# Nanobody substitutions against tetrahydromethanopterin S-methyltransferase subunit A

The target is tetrahydromethanopterin S-methyltransferase subunit A from Methanomicrobiales.

Target sequence: MADKTSPASGWPLVKGDFHSGDANSCVAVVTMGSHLDEQAICDAGAALCGSCKTENLGLEKVIANVIANPNIRFILLCGTEVKGHLSGQTLRALHEGGVEGGKVVGSQGAIPFIENLDDAAIKRFQAQTEIVDIMESEDLGAIKAKIAELKGKDPGAFGEAPIVVEVKE

Starting nanobody, numbered sequentially along the chain: QVQLVESGGGLVQAGGSLRLSCAASGFTSNKYIAYWYRQAPGKEREWVAAISGRLGLTEYADSVKGRFTISRDNAKNTVYLQMNSLKPEDTAVYYCYVEDRGEYWGQGTQVTVSA

A model of the two together, with the target as the first chain:
């Protein structure tokens, strides 16, 4: 039985286009530019599901919600990229190489500005999570199967307190 | 009432310069990312430049890099595009764009570069 902890008070902190599910789940689902049934994805066991259409503010919103909940250990990327932004590619690049001079290292997106997350927040995201990439898939059955698979590998809550950052909606 | 109003367009000979302005009003802060786009006749609208709100980070399309400079004056809530070494292929309507809890476009300003 995996250890769990309470997310930050009021989680998810950035409520916008995100649907929340079981806050103890280890899986957050990011649908990129696709319009998928987020409620069905949360009902299938995701803690959080939402789109990420931009390689700047969109990334910051995802990261803010994830590090505020130490139970989230996997980021499942699905759906299709928005041409020119490449938010999924940029999220992977940020996870691998972080941020230098306010820009995501290794991003191929046009405008990969990260201004509202400090170094501690970025390092926490990198340490807390693993990226699981099934982008180009909009198949709800495949997404649900992947959620179930990842929940079976649940390593338990990350061993540090939630991090709360201020990111605009 | 959020509004973006571009100005500074006109007719200029190749090799010349223009400075475009985008006056922004109705925003509650200057932390938004500001963009310039352009659209030539018969072509899709294309991104030209962007500037971040807090740190003033900039990015440019390859076709304008080294010739165009985006800047902002937060006291005047105005974004600029300095266009140097203009070429006929820079001829387009130039649009100011801001994303801040919504998408906001200006009406555009025409830039025409003659050979």

All structures here are computer models, and every effect on binding is predicted from them, not measured.

## K31R and R101D

Do K31R and R101D strengthen the binder's hold on the target? No, predicted binding stays roughly where it was. Binder K31 grazes target K168, and R31 only grazes target N116. Binder position 101 loses a faint contact with target E169, while binder I33 gains one with target L57. The starting nanobody remains the parent, the best design so far.

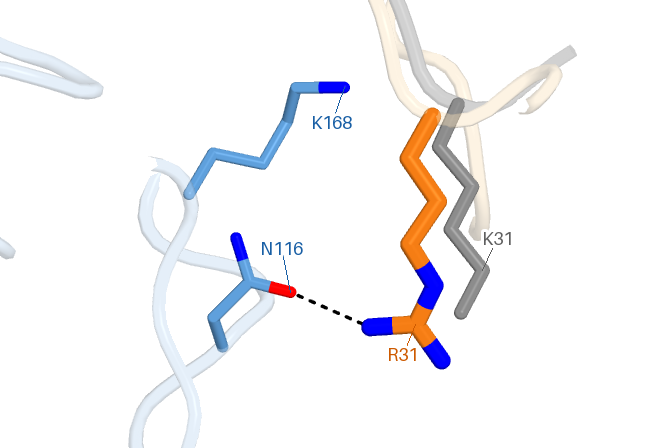
K31R near target N116 and K168, with the old side chain gray, the new one orange and target residues blue. Here and below, any dashes link polar atoms that lie close in one sampled model; the text counts only contacts that most of the models share.

## S29L and L55F

What do S29L and L55F do to binding? They are predicted to impair it, so both are dropped. In the parent, binder S29 hydrogen-bonds to target K168 and binder L55 rests against target E115. Leucine lacks serine's hydroxyl and phenylalanine adds bulk, but the design has no reliable pose to show which matters.

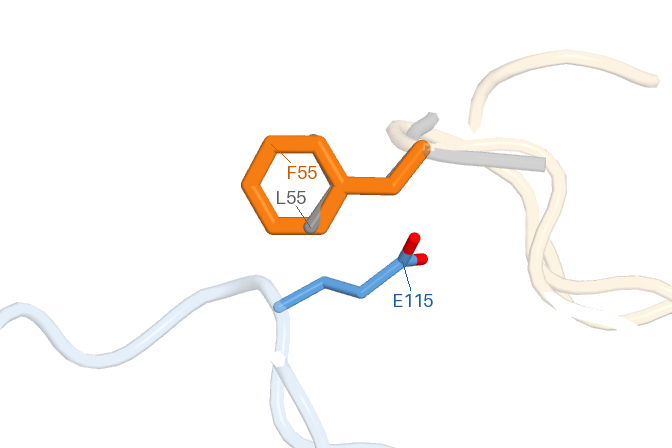
L55F beside target E115.

## S52G and E59T

Is the S52G and E59T design predicted to strengthen or weaken binding? It is predicted to weaken it greatly, and the parent stays. Binder S52 hydrogen-bonds to target E115, binder E59 forms a salt bridge with target K103, and both touch target F113. The new pose is uncertain, but losing the hydroxyl and the negative charge plausibly removes both polar anchors.

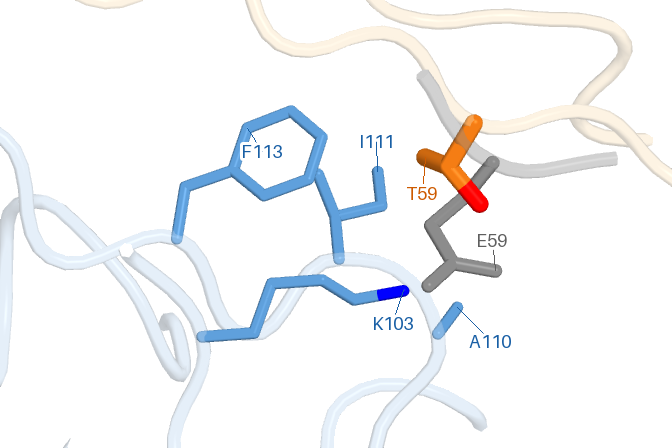
E59T with target K103, A110, I111 and F113.

## I33V and R101K

True or false: compared with the parent, I33V and R101K change binding very little? False; predicted binding deteriorates, and neither is kept. Binder I33 sits against target N56 and F113, whereas binder R101 hardly reaches the target. The shorter valine may pack less fully, though no dependable pose confirms this.

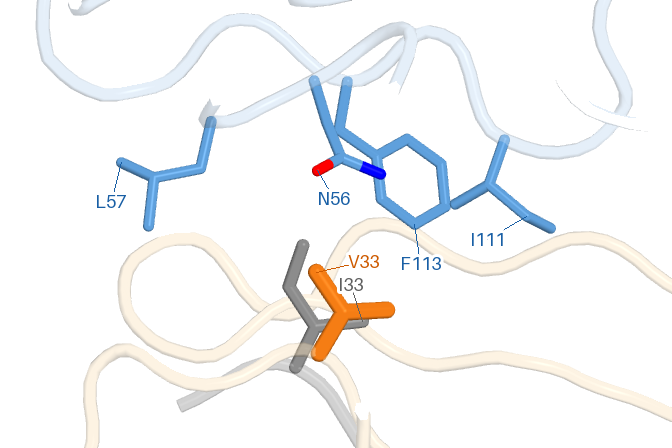
I33V among target N56, L57, I111 and F113.

## L55R and L57R

Do L55R and L57R, both in CDR2, tighten the binder's hold? No, predicted binding gets much weaker, and both leucines stay. Binder L55 contacts target E115, and binder L57 lies across target G102, K103 and F113. The design cannot be placed reliably, but an arginine at 57 would bring positive charge near a lysine and a nonpolar ring.

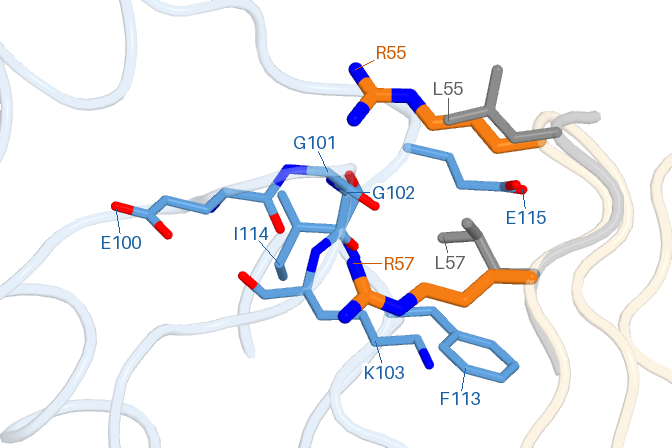
L55R and L57R laid onto the parent's pose, near target G102, K103, F113 and E115.

## K31R and G53N

What effect do K31R and G53N have on binding? They are predicted to enhance it, and this design becomes the parent. Where binder K31 only grazes target K168, R31 lies against target N116 and E166 and hydrogen-bonds to the E166 backbone. Binder position 53 skims target E115 before and after. Binder R54 gains a hydrogen bond to target N116, while binder S29 loses its bond to target K168 and binder S52 its packing against target E115.

Arginine's long, hydrogen-donating side chain suits an exposed backbone. However, K31R gives no gain when paired with R101D, so the credit belongs to the present pair.

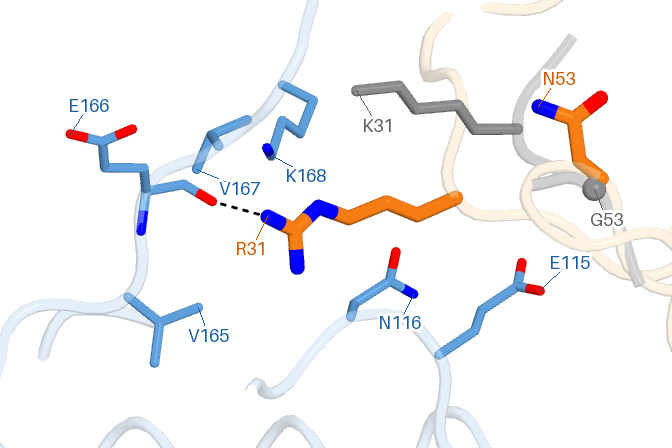
K31R and G53N near target E115, N116, E166 and K168, with the old binder laid onto the new pose.

## Y35Q and R101D

Are Y35Q and R101D predicted to strengthen or weaken binding? They are predicted to strengthen it greatly, and both join the parent. Binder Y35 presses against target I111; Q35 scarcely touches it, and binder I33 now reaches it. Binder position 101, in CDR3, has no steady contact either way. Removing the ring may let I33 settle closer, but the contacts do not fully explain so large a gain, and neither substitution is tested alone.

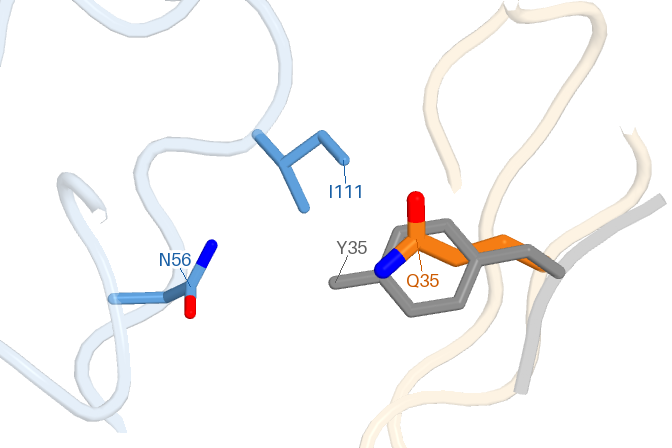
Y35Q beside target N56 and I111.

## S29K and L57F

True or false: S29K and L57F make little difference to binding? False; predicted binding deteriorates sharply, and the parent stands. Binder position 29 shifts from target K168 to E169, bonding to its backbone. Binder F57 trades target K103 for G101 and E115. Binder I33 also loses target N56 and I111, and framework W47 loses target A110, suggesting that the added bulk disturbs the wider fit.

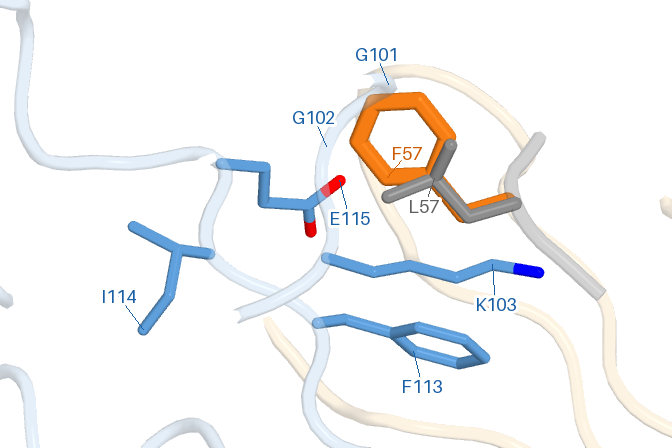
L57F with target G101, G102, K103, F113 and E115.

## Q35F and L57I

Do Q35F and L57I strengthen the binder's grip? No, modelled binding gets far weaker, and both are discarded. Binder I57 keeps leucine's partners, and binder D101 gains a salt bridge to target K61. Binder F35 meets target I111, but binder I33 loses that contact and W47 loses target A110. As with tyrosine, a ring at 35 may keep I33 away.

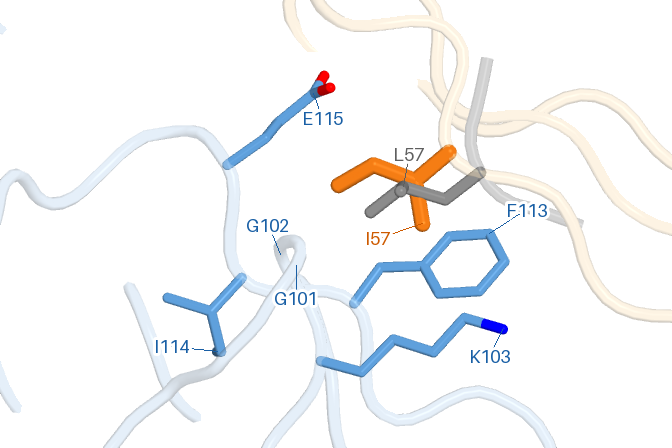
L57I with target G102, K103 and F113.

## S29E and A50L

What do S29E and A50L do to binding? They are predicted to impair it severely, so neither carries forward. Binder S29 touches target K168, and binder A50 nestles against target I111 and F113. Leucine may not fit in alanine's space, although no trustworthy pose emerges to check this.

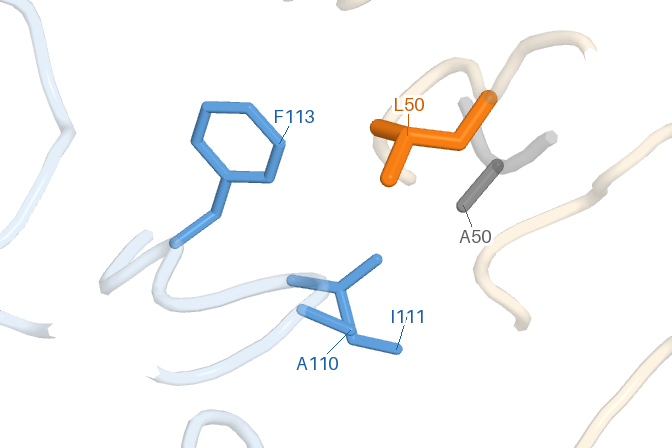
A50L beside target A110, I111 and F113.

## S29T and R54Q

Is the S29T and R54Q design expected to bind more strongly or more weakly? More weakly, so the parent stays. Binder T29 still touches target K168. Binder Q54 keeps the target E115 contacts and adds a hydrogen bond to target N116, while binder R31 gains target K168. These contacts do not explain the decline; losing positive charge near the acidic E115 might.

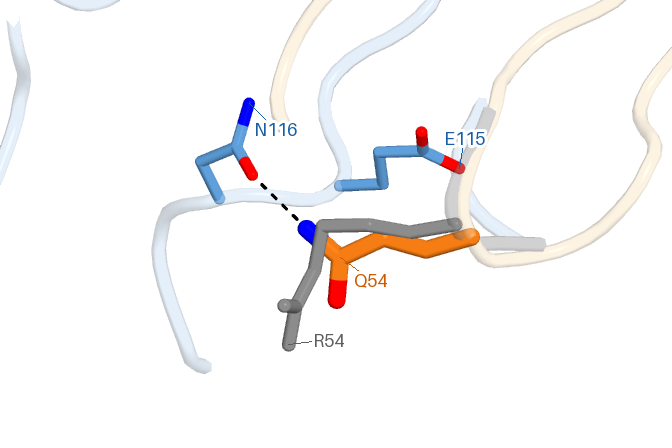
R54Q beside target E115 and N116.

## L57Y and E59F

True or false: L57Y and E59F leave binding close to the parent's? False; predicted binding falls steeply, and both are dropped. Binder L57 and E59 each contact target K103 and F113. The new pose is unresolved, but phenylalanine cannot keep the salt bridge to K103, and two rings may crowd this patch.

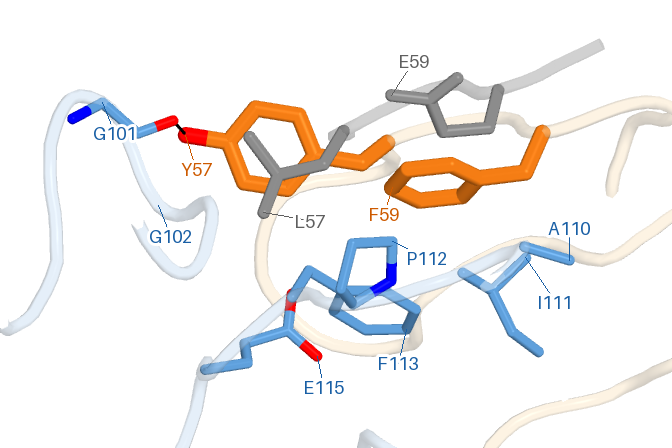
L57Y and E59F near target G102, I111, F113 and E115.

## R31N and L55R

Do R31N and L55R improve the binder's hold? No, predicted binding gets weaker, and the parent is retained. Binder N31 bonds to the target K168 backbone but gives up arginine's contacts with target N116, E166 and V167. Binder R55 keeps target E115 and adds a bond to the target I114 backbone. Target K103 gains packing from binder E59 but loses binder L57. The gains apparently do not repay the losses.

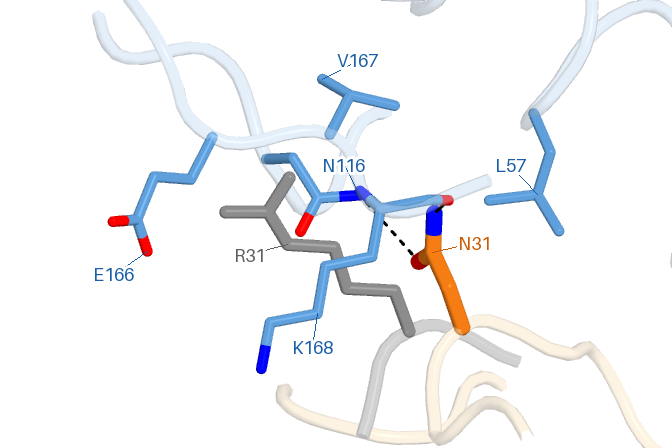
R31N with target N116, E166, V167 and K168.

## S52Y and R54L

How do S52Y and R54L affect binding? They are predicted to impair it greatly, and neither is kept. Binder S52 touches target F113 and, like the binder R54 backbone, hydrogen-bonds to target E115. Tyrosine may be too large here and leucine removes a complementary charge, though the design's placement is uncertain.

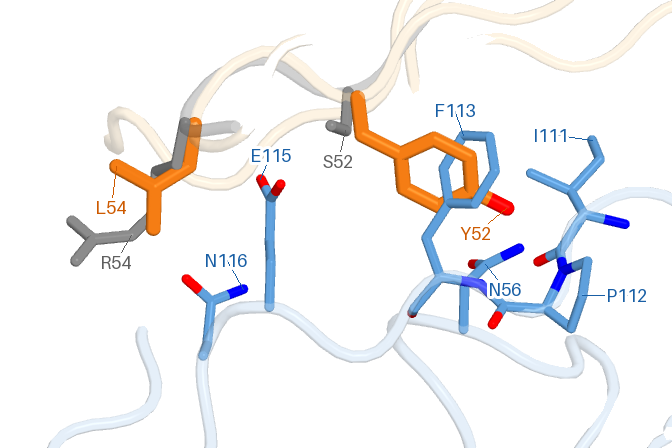
S52Y and R54L laid onto the parent's pose, near target F113, E115 and N116.

## R31N and L57Y

Are R31N and L57Y predicted to strengthen or weaken binding? They are predicted to weaken it greatly, so the parent stays. Binder N31 makes only glancing contacts in place of arginine's packing and hydrogen bond. Binder Y57, like F57, trades target K103 for G101 and E115. Binder E59 gains packing on target K103 and I111, but binder I33 loses I111, again suggesting a disturbed fit.

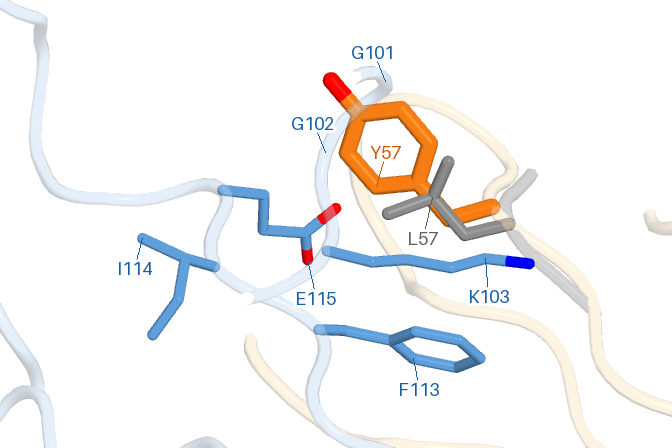
L57Y with target G101, G102, K103, F113 and E115.

## I33Y and L55Y

True or false: I33Y and L55Y hardly change binding? False; computed binding deteriorates sharply, and both are discarded. Binder Y33 keeps target N56 and F113 but loses I111. Binder Y55 retains the target E115 contacts, while binder R31 loses target N116. Flat rings may follow this surface less closely than branched side chains.

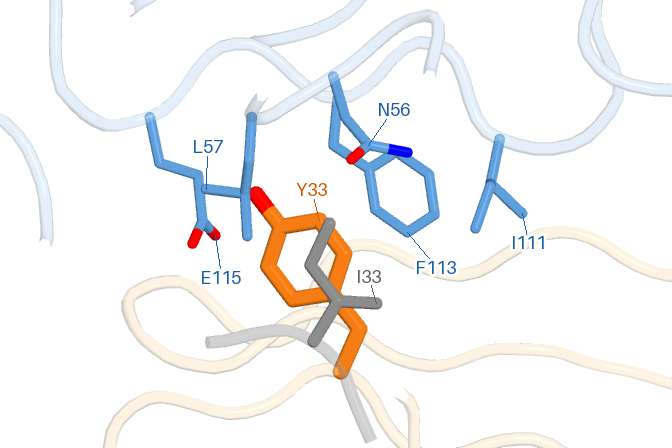
I33Y among target N56, I111 and F113.

## A50M and E59V

Do A50M and E59V strengthen the binder's hold? No, predicted binding gets much weaker, and the parent stands. No reliable pose emerges. Methionine may overfill binder A50's space against target I111 and F113, and valine cannot replace binder E59's salt bridge to target K103.

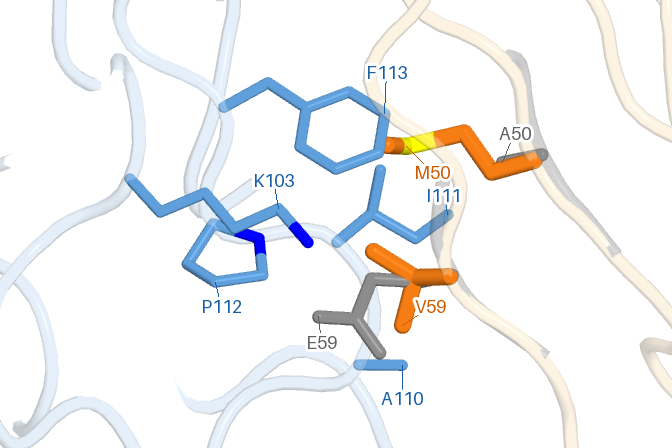
A50M and E59V laid onto the parent's pose, near target K103, I111 and F113.

## What this target wants from a binder

The best design carries K31R, Y35Q, G53N and R101D. It is predicted to bind far better than the start, with moderate confidence in its modelled interface.

Final sequence: QVQLVESGGGLVQAGGSLRLSCAASGFTSNRYIAQWYRQAPGKEREWVAAISNRLGLTEYADSVKGRFTISRDNAKNTVYLQMNSLKPEDTAVYYCYVEDDGEYWGQGTQVTVSA

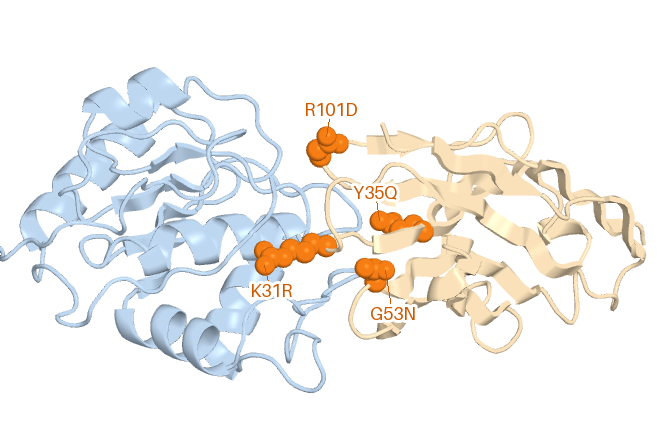
The final complex, with the target pale blue, the binder pale orange and the side chains that differ from the start as orange spheres.

Because substitutions come in pairs, preferences at single positions are inferences. The predictions favor close nonpolar packing over target A110, I111 and F113, supplied by binder I33, W47, a small A50 and L57, with glutamine instead of a ring at 35.

Around that patch, they favor complementary polar groups. Binder S52 and the backbones of R54 and L55 hydrogen-bond to target E115. An acidic binder E59 and the T58 backbone hold target K103, and a long hydrogen-bond donor, binder R31, reaches the target E166 backbone.

The predictions disfavor designs with rings at binder positions 33, 35, 52, 55 or 57, extra bulk at 50, arginine at 55 or 57, or loss of the charge at 31, 54 or 59.